A binder for this site on the MPN domain-containing protein from Chryseobacterium has to reconcile two kinds of chemistry. The surface is largely helical, and its leucine, isoleucine, methionine and phenylalanine side chains lie close to charged ones. Covering the nonpolar groups releases water, but burying a neighbouring charge without a partner can cancel the gain.

Target sequence: MANTINEIIIIYSREFISDRSFVKNSSDAYRYFFKSWNKETIELFEEFKIILLNNASEILGIYTVSKGGVSSTVVEIKHIMFIALKTNSSSIILAHNHPSGNLKPSSADLKLTERINDACKIMDINLTDHIILGRESYCSFKDDGYL

Starting minibinder, 94 residues: MIYTYKVKDITIEVEIVSDEENIADAIVKLGKNSTAYLTAYIDENGIIEYDAEVENPDPDVDDDLLDLAALAVLKTAYQRQRAAERELERRRNQ

Structure prediction before any mutation:
Amino acid sequence: MANTINEIIIIYSREFISDRSFVKNSSDAYRYFFKSWNKETIELFEEFKIILLNNASEILGIYTVSKGGVSSTVVEIKHIMFIALKTNSSSIILAHNHPSGNLKPSSADLKLTERINDACKIMDINLTDHIILGRESYCSFKDDGYL
Amino acid sequence: MIYTYKVKDITIEVEIVSDEENIADAIVKLGKNSTAYLTAYIDENGIIEYDAEVENPDPDVDDDLLDLAALAVLKTAYQRQRAAERELERRRNQ
Repeated sequence: MANTINEIIIIYSREFISDRSFVKNSSDAYRYFFKSWNKETIELFEEFKIILLNNASEILGIYTVSKGGVSSTVVEIKHIMFIALKTNSSSIILAHNHPSGNLKPSSADLKLTERINDACKIMDINLTDHIILGRESYCSFKDDGYL
Repeated sequence: MIYTYKVKDITIEVEIVSDEENIADAIVKLGKNSTAYLTAYIDENGIIEYDAEVENPDPDVDDDLLDLAALAVLKTAYQRQRAAERELERRRNQ
């Protein structure tokens, strides 16, 4: 299966992002996530990704945390925190898609986000947003009051 | 030295017993009455794991809290190692 350490190395490399890129709002986050997303499967499989940011809101990397089945995706919170620790990230943005196209957060989405936020507080990392992606639009947890 | 972390209404107090690059042993006070003797480490795949022996487990000490405790232990150890590196660098520059 995919080597988690190799994926970390790929995401951490600034060669992955040829231009310096900054996230100032949810629209920026959606754009960068969507560019990285597999458009052929966005309506078939759930994926869960993170963007790691420095203090200037510059993207340090984009990492795919989980690729899963149609109805669920396994997210390992300790893995996310390891990546954030080793990259000296100051903040993190989460994203996942719903194959159905429904942009409303599920109760499971809310619980997972709370657990990640609790871990972020331990790590002194700011969880700034969680994006649910659709093909043409998105939900921002921060903008919609879930964070 | 004891490092304190708060998550919601729960306090996690970490005292590092020993540490190396990817592993730390700590005494961790959790909530009111619980003490965990916790080894936190990063395995060959880059995943954080831990072993914990918990004395006087309060009802609030669940797997989620132990996960947070392991993160706190590794963060504390990392900060101590970074501080030691900066001190060594400062001495070399004198």

Every structure and binding outcome here comes from computation, and none from experiment.

The starting binder presents its first helix and several strands. Its L68 and L71 lie against the target's A119 and nearby residues, its I42 and I48 meet target F82, and its K8, D64 and D67 form salt bridges. Each candidate carries substitutions in the parent, the best design up to that point, which changes only when a candidate surpasses it.

## Candidate 1: D67Y/L68I/A72I

The D67Y/L68I/A72I variant is expected to bind much less avidly than the parent, and it has no reliably modelled pose. In the parent's helix, D67 pairs with target K78, L68 rests on target D118, A119 and I122, and A72 grazes I122. Losing a charge and adding β-branched residues to a helix could both be costly, but their effects cannot be separated.

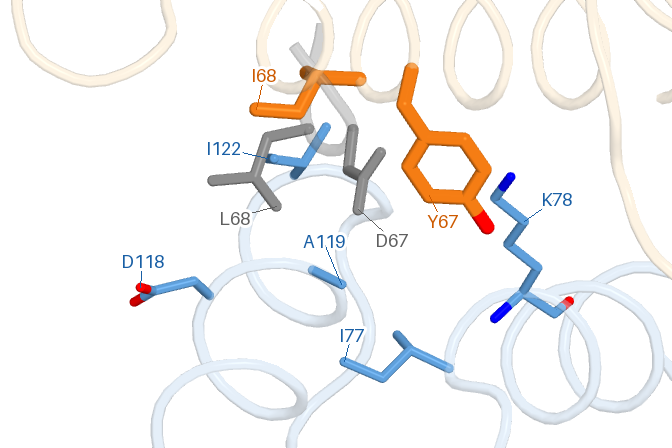
L68I and D67Y near target K78, D118, A119 and I122, with old side chains gray, new ones orange and target residues blue. Each close-up shows one of several predicted models, with close polar atoms joined by dashes; some don't hold up in repeat predictions, and the text doesn't count them.

## Candidate 2: L68N

L68N is predicted to make the interaction far weaker, again without a dependable pose. Asparagine is shorter than leucine, and its amide needs hydrogen-bond partners that the side chains of target A119 and I122 cannot supply. This helix position probably depends on well-fitted nonpolar contact.

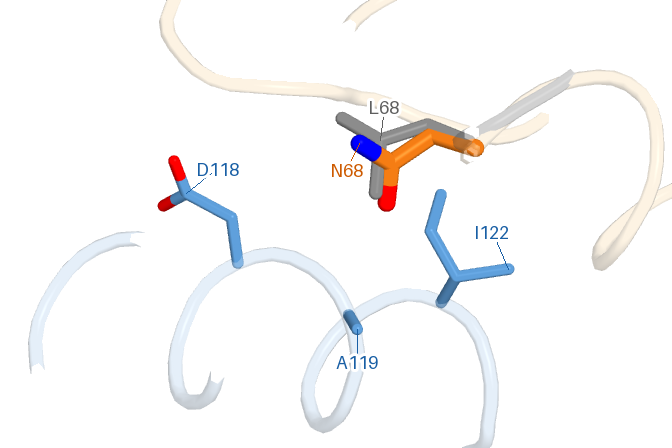
L68N laid onto the parent's pose beside target D118, A119 and I122.

## Candidate 3: I47Q

The I47Q variant is expected to perform worse than the parent. The binder's I47, on strand 5, has no lasting target contact, and glutamine only brushes target E76 and H79. Elsewhere, binder D67 loses its salt bridge to K78, K8 its packing on E114, and L71 its contact with M123. Removing a β-branched residue may unsettle the strand and the way the binder sits.

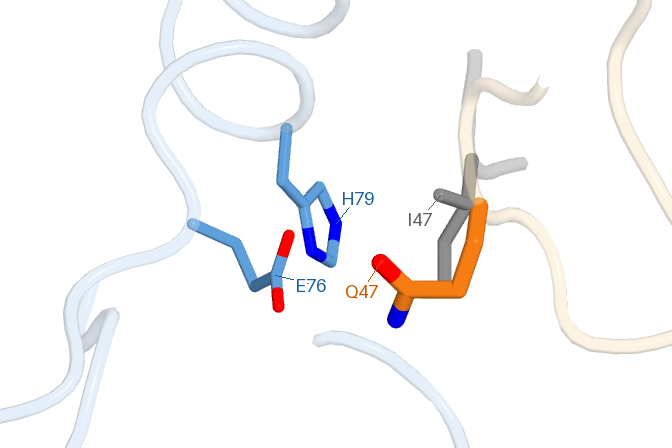
I47Q near target E76 and H79.

## Candidate 4: D64A/A72V/K75F

The D64A/A72V/K75F variant is predicted to bind far less avidly, and its placement on the target is uncertain. These helix substitutions remove the side chains that pair with target R115 (D64) and hydrogen-bond to the backbone of target I122 (K75), while enlarging A72 beside I122. No single one can be blamed.

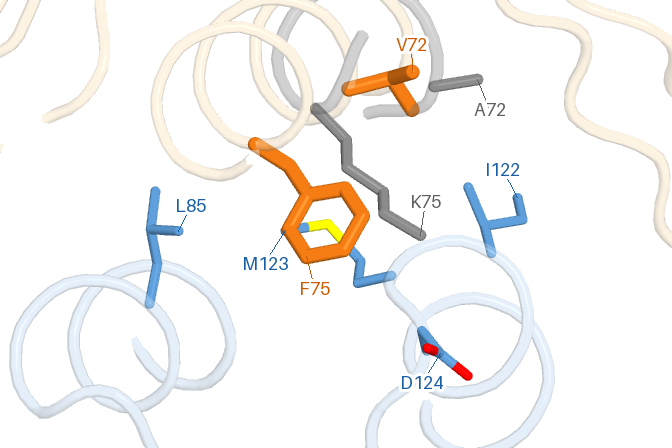
K75F and A72V with target L85, I122, M123 and D124.

## Candidate 5: G46L

G46L makes the modelled interaction stronger. The binder's G46, on strand 5, scarcely reaches target I5 and F82, whereas leucine lies against the F82 ring, plausibly covering nonpolar surface that glycine leaves open. Binder I48 trades target K78 for M81, I47 takes up K78, and N22 gains a hydrogen bond to target K86. This variant becomes the parent.

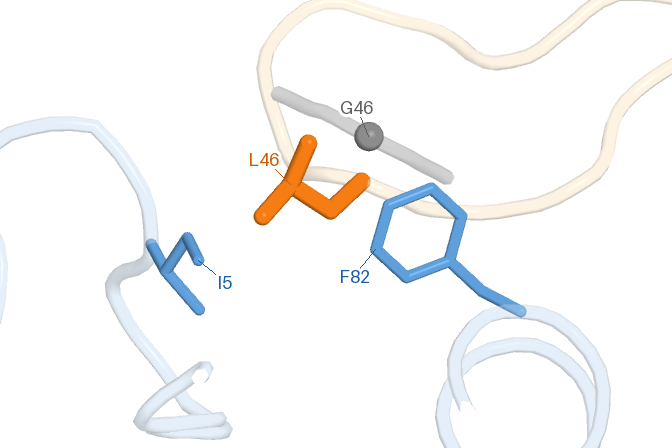
G46L beside target I5 and F82.

## Candidate 6: K75M

The K75M variant is predicted to perform worse than the new parent. At this helix position, lysine lies along target M123, and methionine keeps that contact while adding target L85. The extra contact does not explain the decline, though losing a polar tip near the target's backbone may matter.

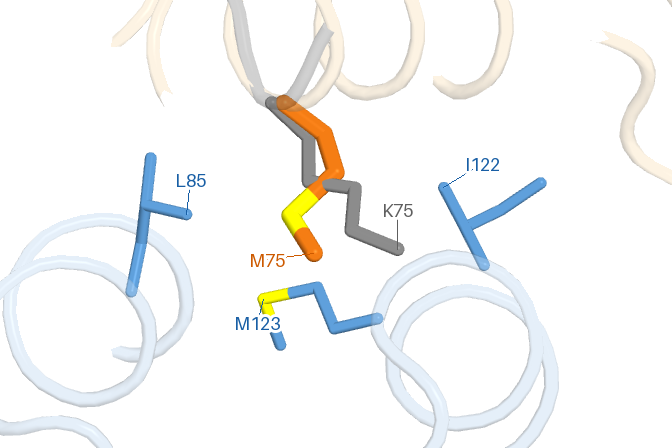
K75M near target L85, I122 and M123, with the old binder laid onto the new pose.

## Candidate 7: Y78W

The Y78W variant is predicted to bind less avidly than the parent. Y78, farther along the binder's helix, leans on target L85 and K86 and hydrogen-bonds to K86. Tryptophan keeps L85 but exchanges K86 for N88. Its larger ring may simply fit this edge of the site less well.

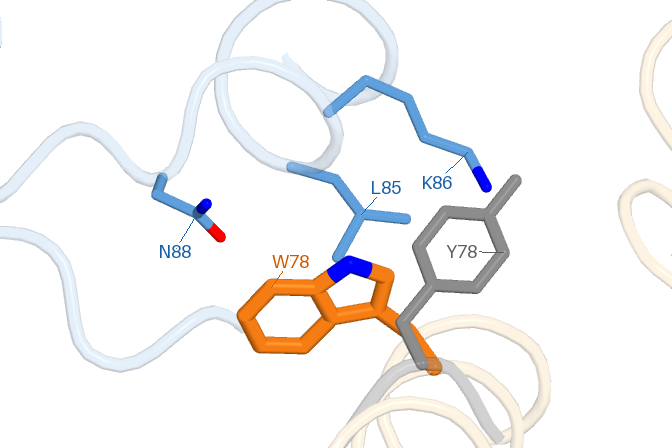
Y78W with target L85, K86 and N88.

## Candidate 8: Y5F

Y5F leaves the predicted interaction about as strong as the parent's. Either ring, projecting from the binder's first strand, rests on target I122, so the hydroxyl appears dispensable. Binder L71 loses contact with target M123 at no evident cost. The parent retains tyrosine.

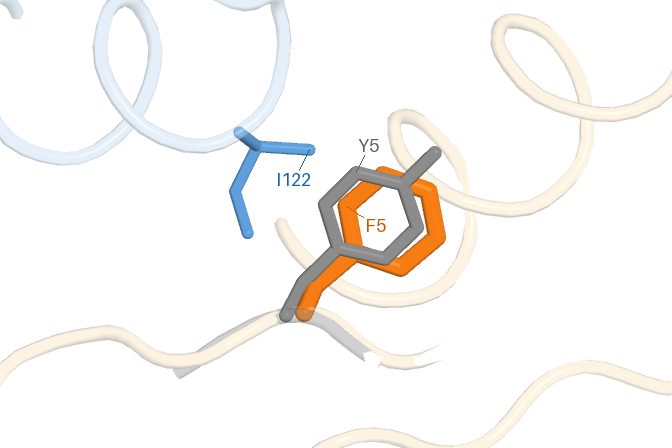
Y5F against target I122.

## Candidate 9: A72K

The A72K variant performs worse in the prediction. Where the binder's alanine grazes target I122, lysine packs against it, hydrogen-bonds to its backbone and pairs with target D124. Despite these and other new contacts, binder Y5 leaves I122, V7 leaves D118, and K8 loses its salt bridge to E114. The long side chain seems to gain its partners by displacing that edge of the binder.

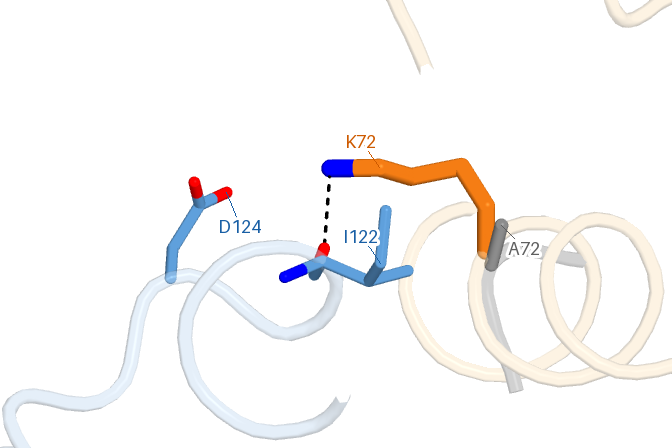
A72K with target I122 and D124.

## Candidate 10: D64N

The D64N variant is expected to bind about as well as the parent. In this parent, the helix residue D64 only skims target R115, while asparagine hydrogen-bonds to it. A neutral polar group apparently serves as well here, but without a gain the aspartate stays.

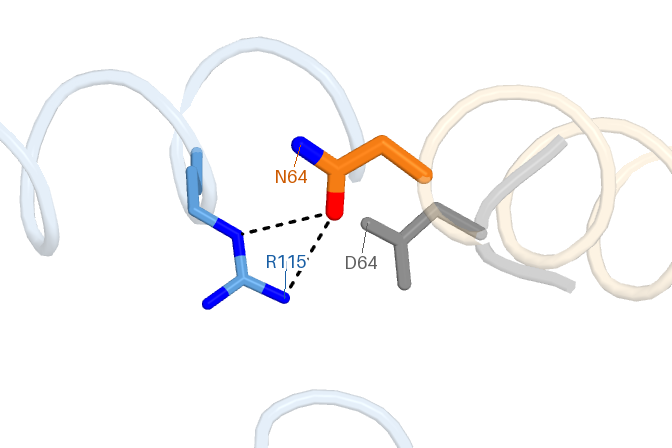
D64N beside target R115.

## Candidate 11: N45L/K75Y/Y78V

Together, N45L/K75Y/Y78V make the computed interaction stronger. Binder loop position 45 makes only glancing contact with target H79, before and after. In the helix, Y75 keeps the lysine's contact with target M123, adds L85 and hydrogen-bonds to the M123 backbone, while V78 keeps L85 but gives up K86. Tyrosine offers both nonpolar surface and a polar tip, and the smaller valine may make room for it. None of the substitutions is tested alone, and all pass into the new parent.

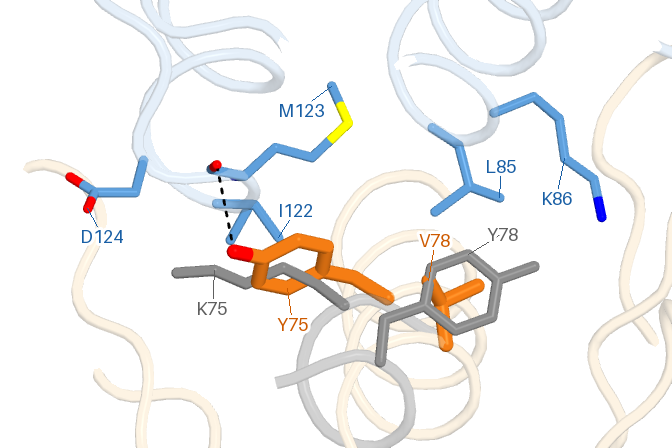
K75Y and Y78V with target L85, K86, I122, M123 and D124.

## Candidate 12: I48W

The I48W variant is expected to perform worse than this parent. The binder's I48, on strand 5, rests on target M81, but tryptophan lies against K78 and the pose moves. Binder I47 and D67 lose their contacts with K78, and N22 its hydrogen bond to K86. The indole probably cannot fit where isoleucine does.

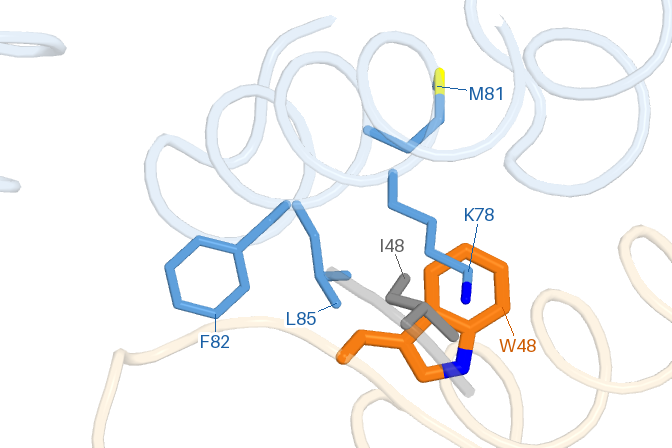
I48W among target K78, M81, F82 and L85.

## Candidate 13: K8Y/L46V/L71V

The K8Y/L46V/L71V variant is predicted to bind much less avidly, and no trustworthy pose emerges. The parent's loop residue K8 pairs with target E114 and D118, its L46 covers I5, I9 and F82, and its L71 reaches M81, A119, I122 and M123. Removing the charge and shortening both leucines puts all these contacts at risk, with each share unknown.

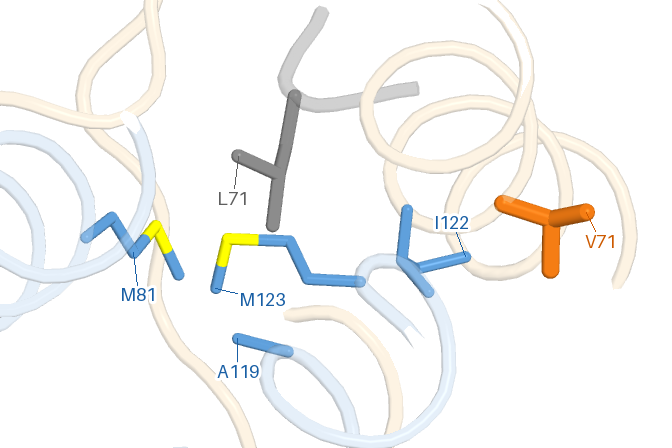
L71V laid onto the parent's pose among target M81, A119, I122 and M123.

## Candidate 14: I47T

I47T is predicted to make the interaction stronger. Threonine keeps the isoleucine's contact with target K78 and adds H79. Binder D67 gains a salt bridge to target R115, although L46 lets go of I5. Unlike glutamine, threonine preserves the β-branching that suits a strand, and its small, partly polar side chain may suit these neighbours. The variant becomes the parent.

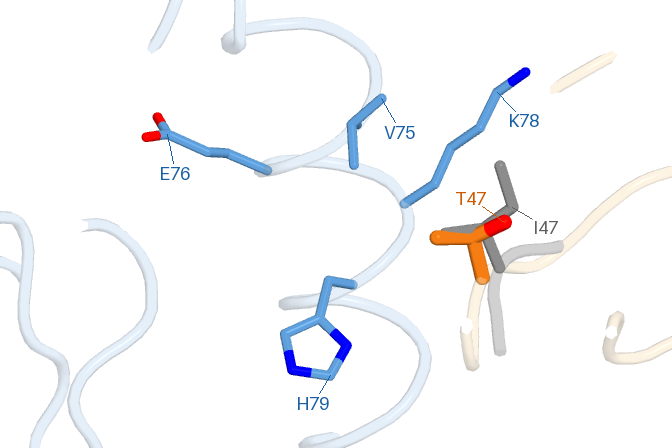
I47T near target V75, E76, K78 and H79.

## Candidate 15: A72K

In this background, the A72K variant is predicted to perform far worse than the parent, with no secure pose. The binder's A72 now sits against target I122, which probably leaves little room for lysine. The earlier result with this substitution points the same way.

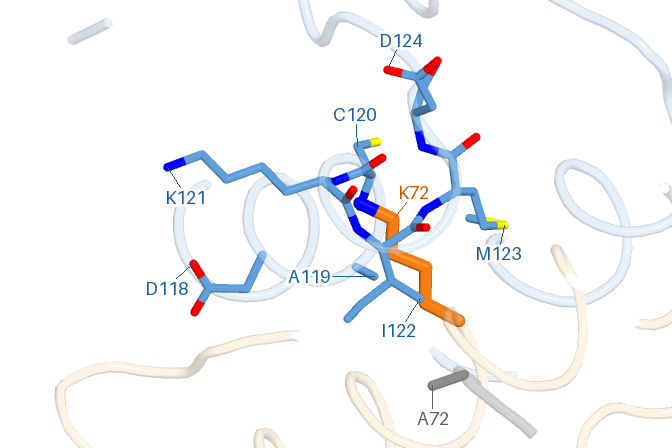
A72K laid onto the parent's pose beside target residues D118 through D124.

## Candidate 16: I48L

The I48L variant is expected to bind far less avidly than the parent. The binder's isoleucine contacts target M81 and F82, whereas leucine, like tryptophan, turns to K78. Binder L68 and L71 gain some packing, but L46 loses target I9 and its backbone hydrogen bond to H79, and N22 loses K86. Since the two side chains are isomers, the position of the branch seems decisive.

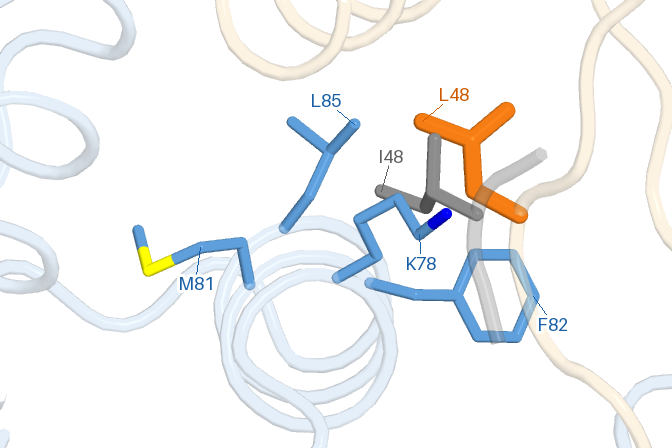
I48L among target K78, M81, F82 and L85.

## What the target favors

The best design overall is candidate 14, which carries N45L/G46L/I47T/K75Y/Y78V. It has a confidently modelled interface and is predicted to bind far better than the starting design.

Final sequence: MIYTYKVKDITIEVEIVSDEENIADAIVKLGKNSTAYLTAYIDELLTIEYDAEVENPDPDVDDDLLDLAALAVLYTAVQRQRAAERELERRRNQ

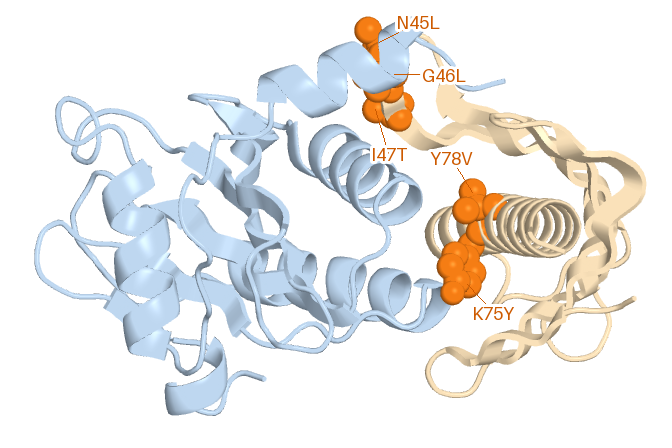
The final complex, with the target pale blue, the binder pale orange and the side chains that differ from the start as orange spheres.

The predictions favor closely fitted nonpolar side chains over the target's M81, F82, L85, A119, I122 and M123. On the binder's strand 5, that means leucine at 46 and isoleucine at 48, with a small β-branched threonine between them facing target K78 and H79. On its helix, they favor leucines at 68 and 71 and alanine at 72. Tyrosine at 75 with valine at 78 covers target L85, though the support is for the combination that includes L45. Either tyrosine or phenylalanine at binder position 5 serves against target I122.

Around this core, the best model pairs binder K8 with target E114 and D118, and binder D67 with K78 and R115, while position 64 appears to accept aspartate or asparagine. The predictions argue against asparagine at binder position 68, glutamine at 47, lysine at 72, methionine at 75, tryptophan at 48 or 78, and even leucine at 48. Added bulk seems to help where it covers open nonpolar surface, and to hurt where it displaces contacts already made.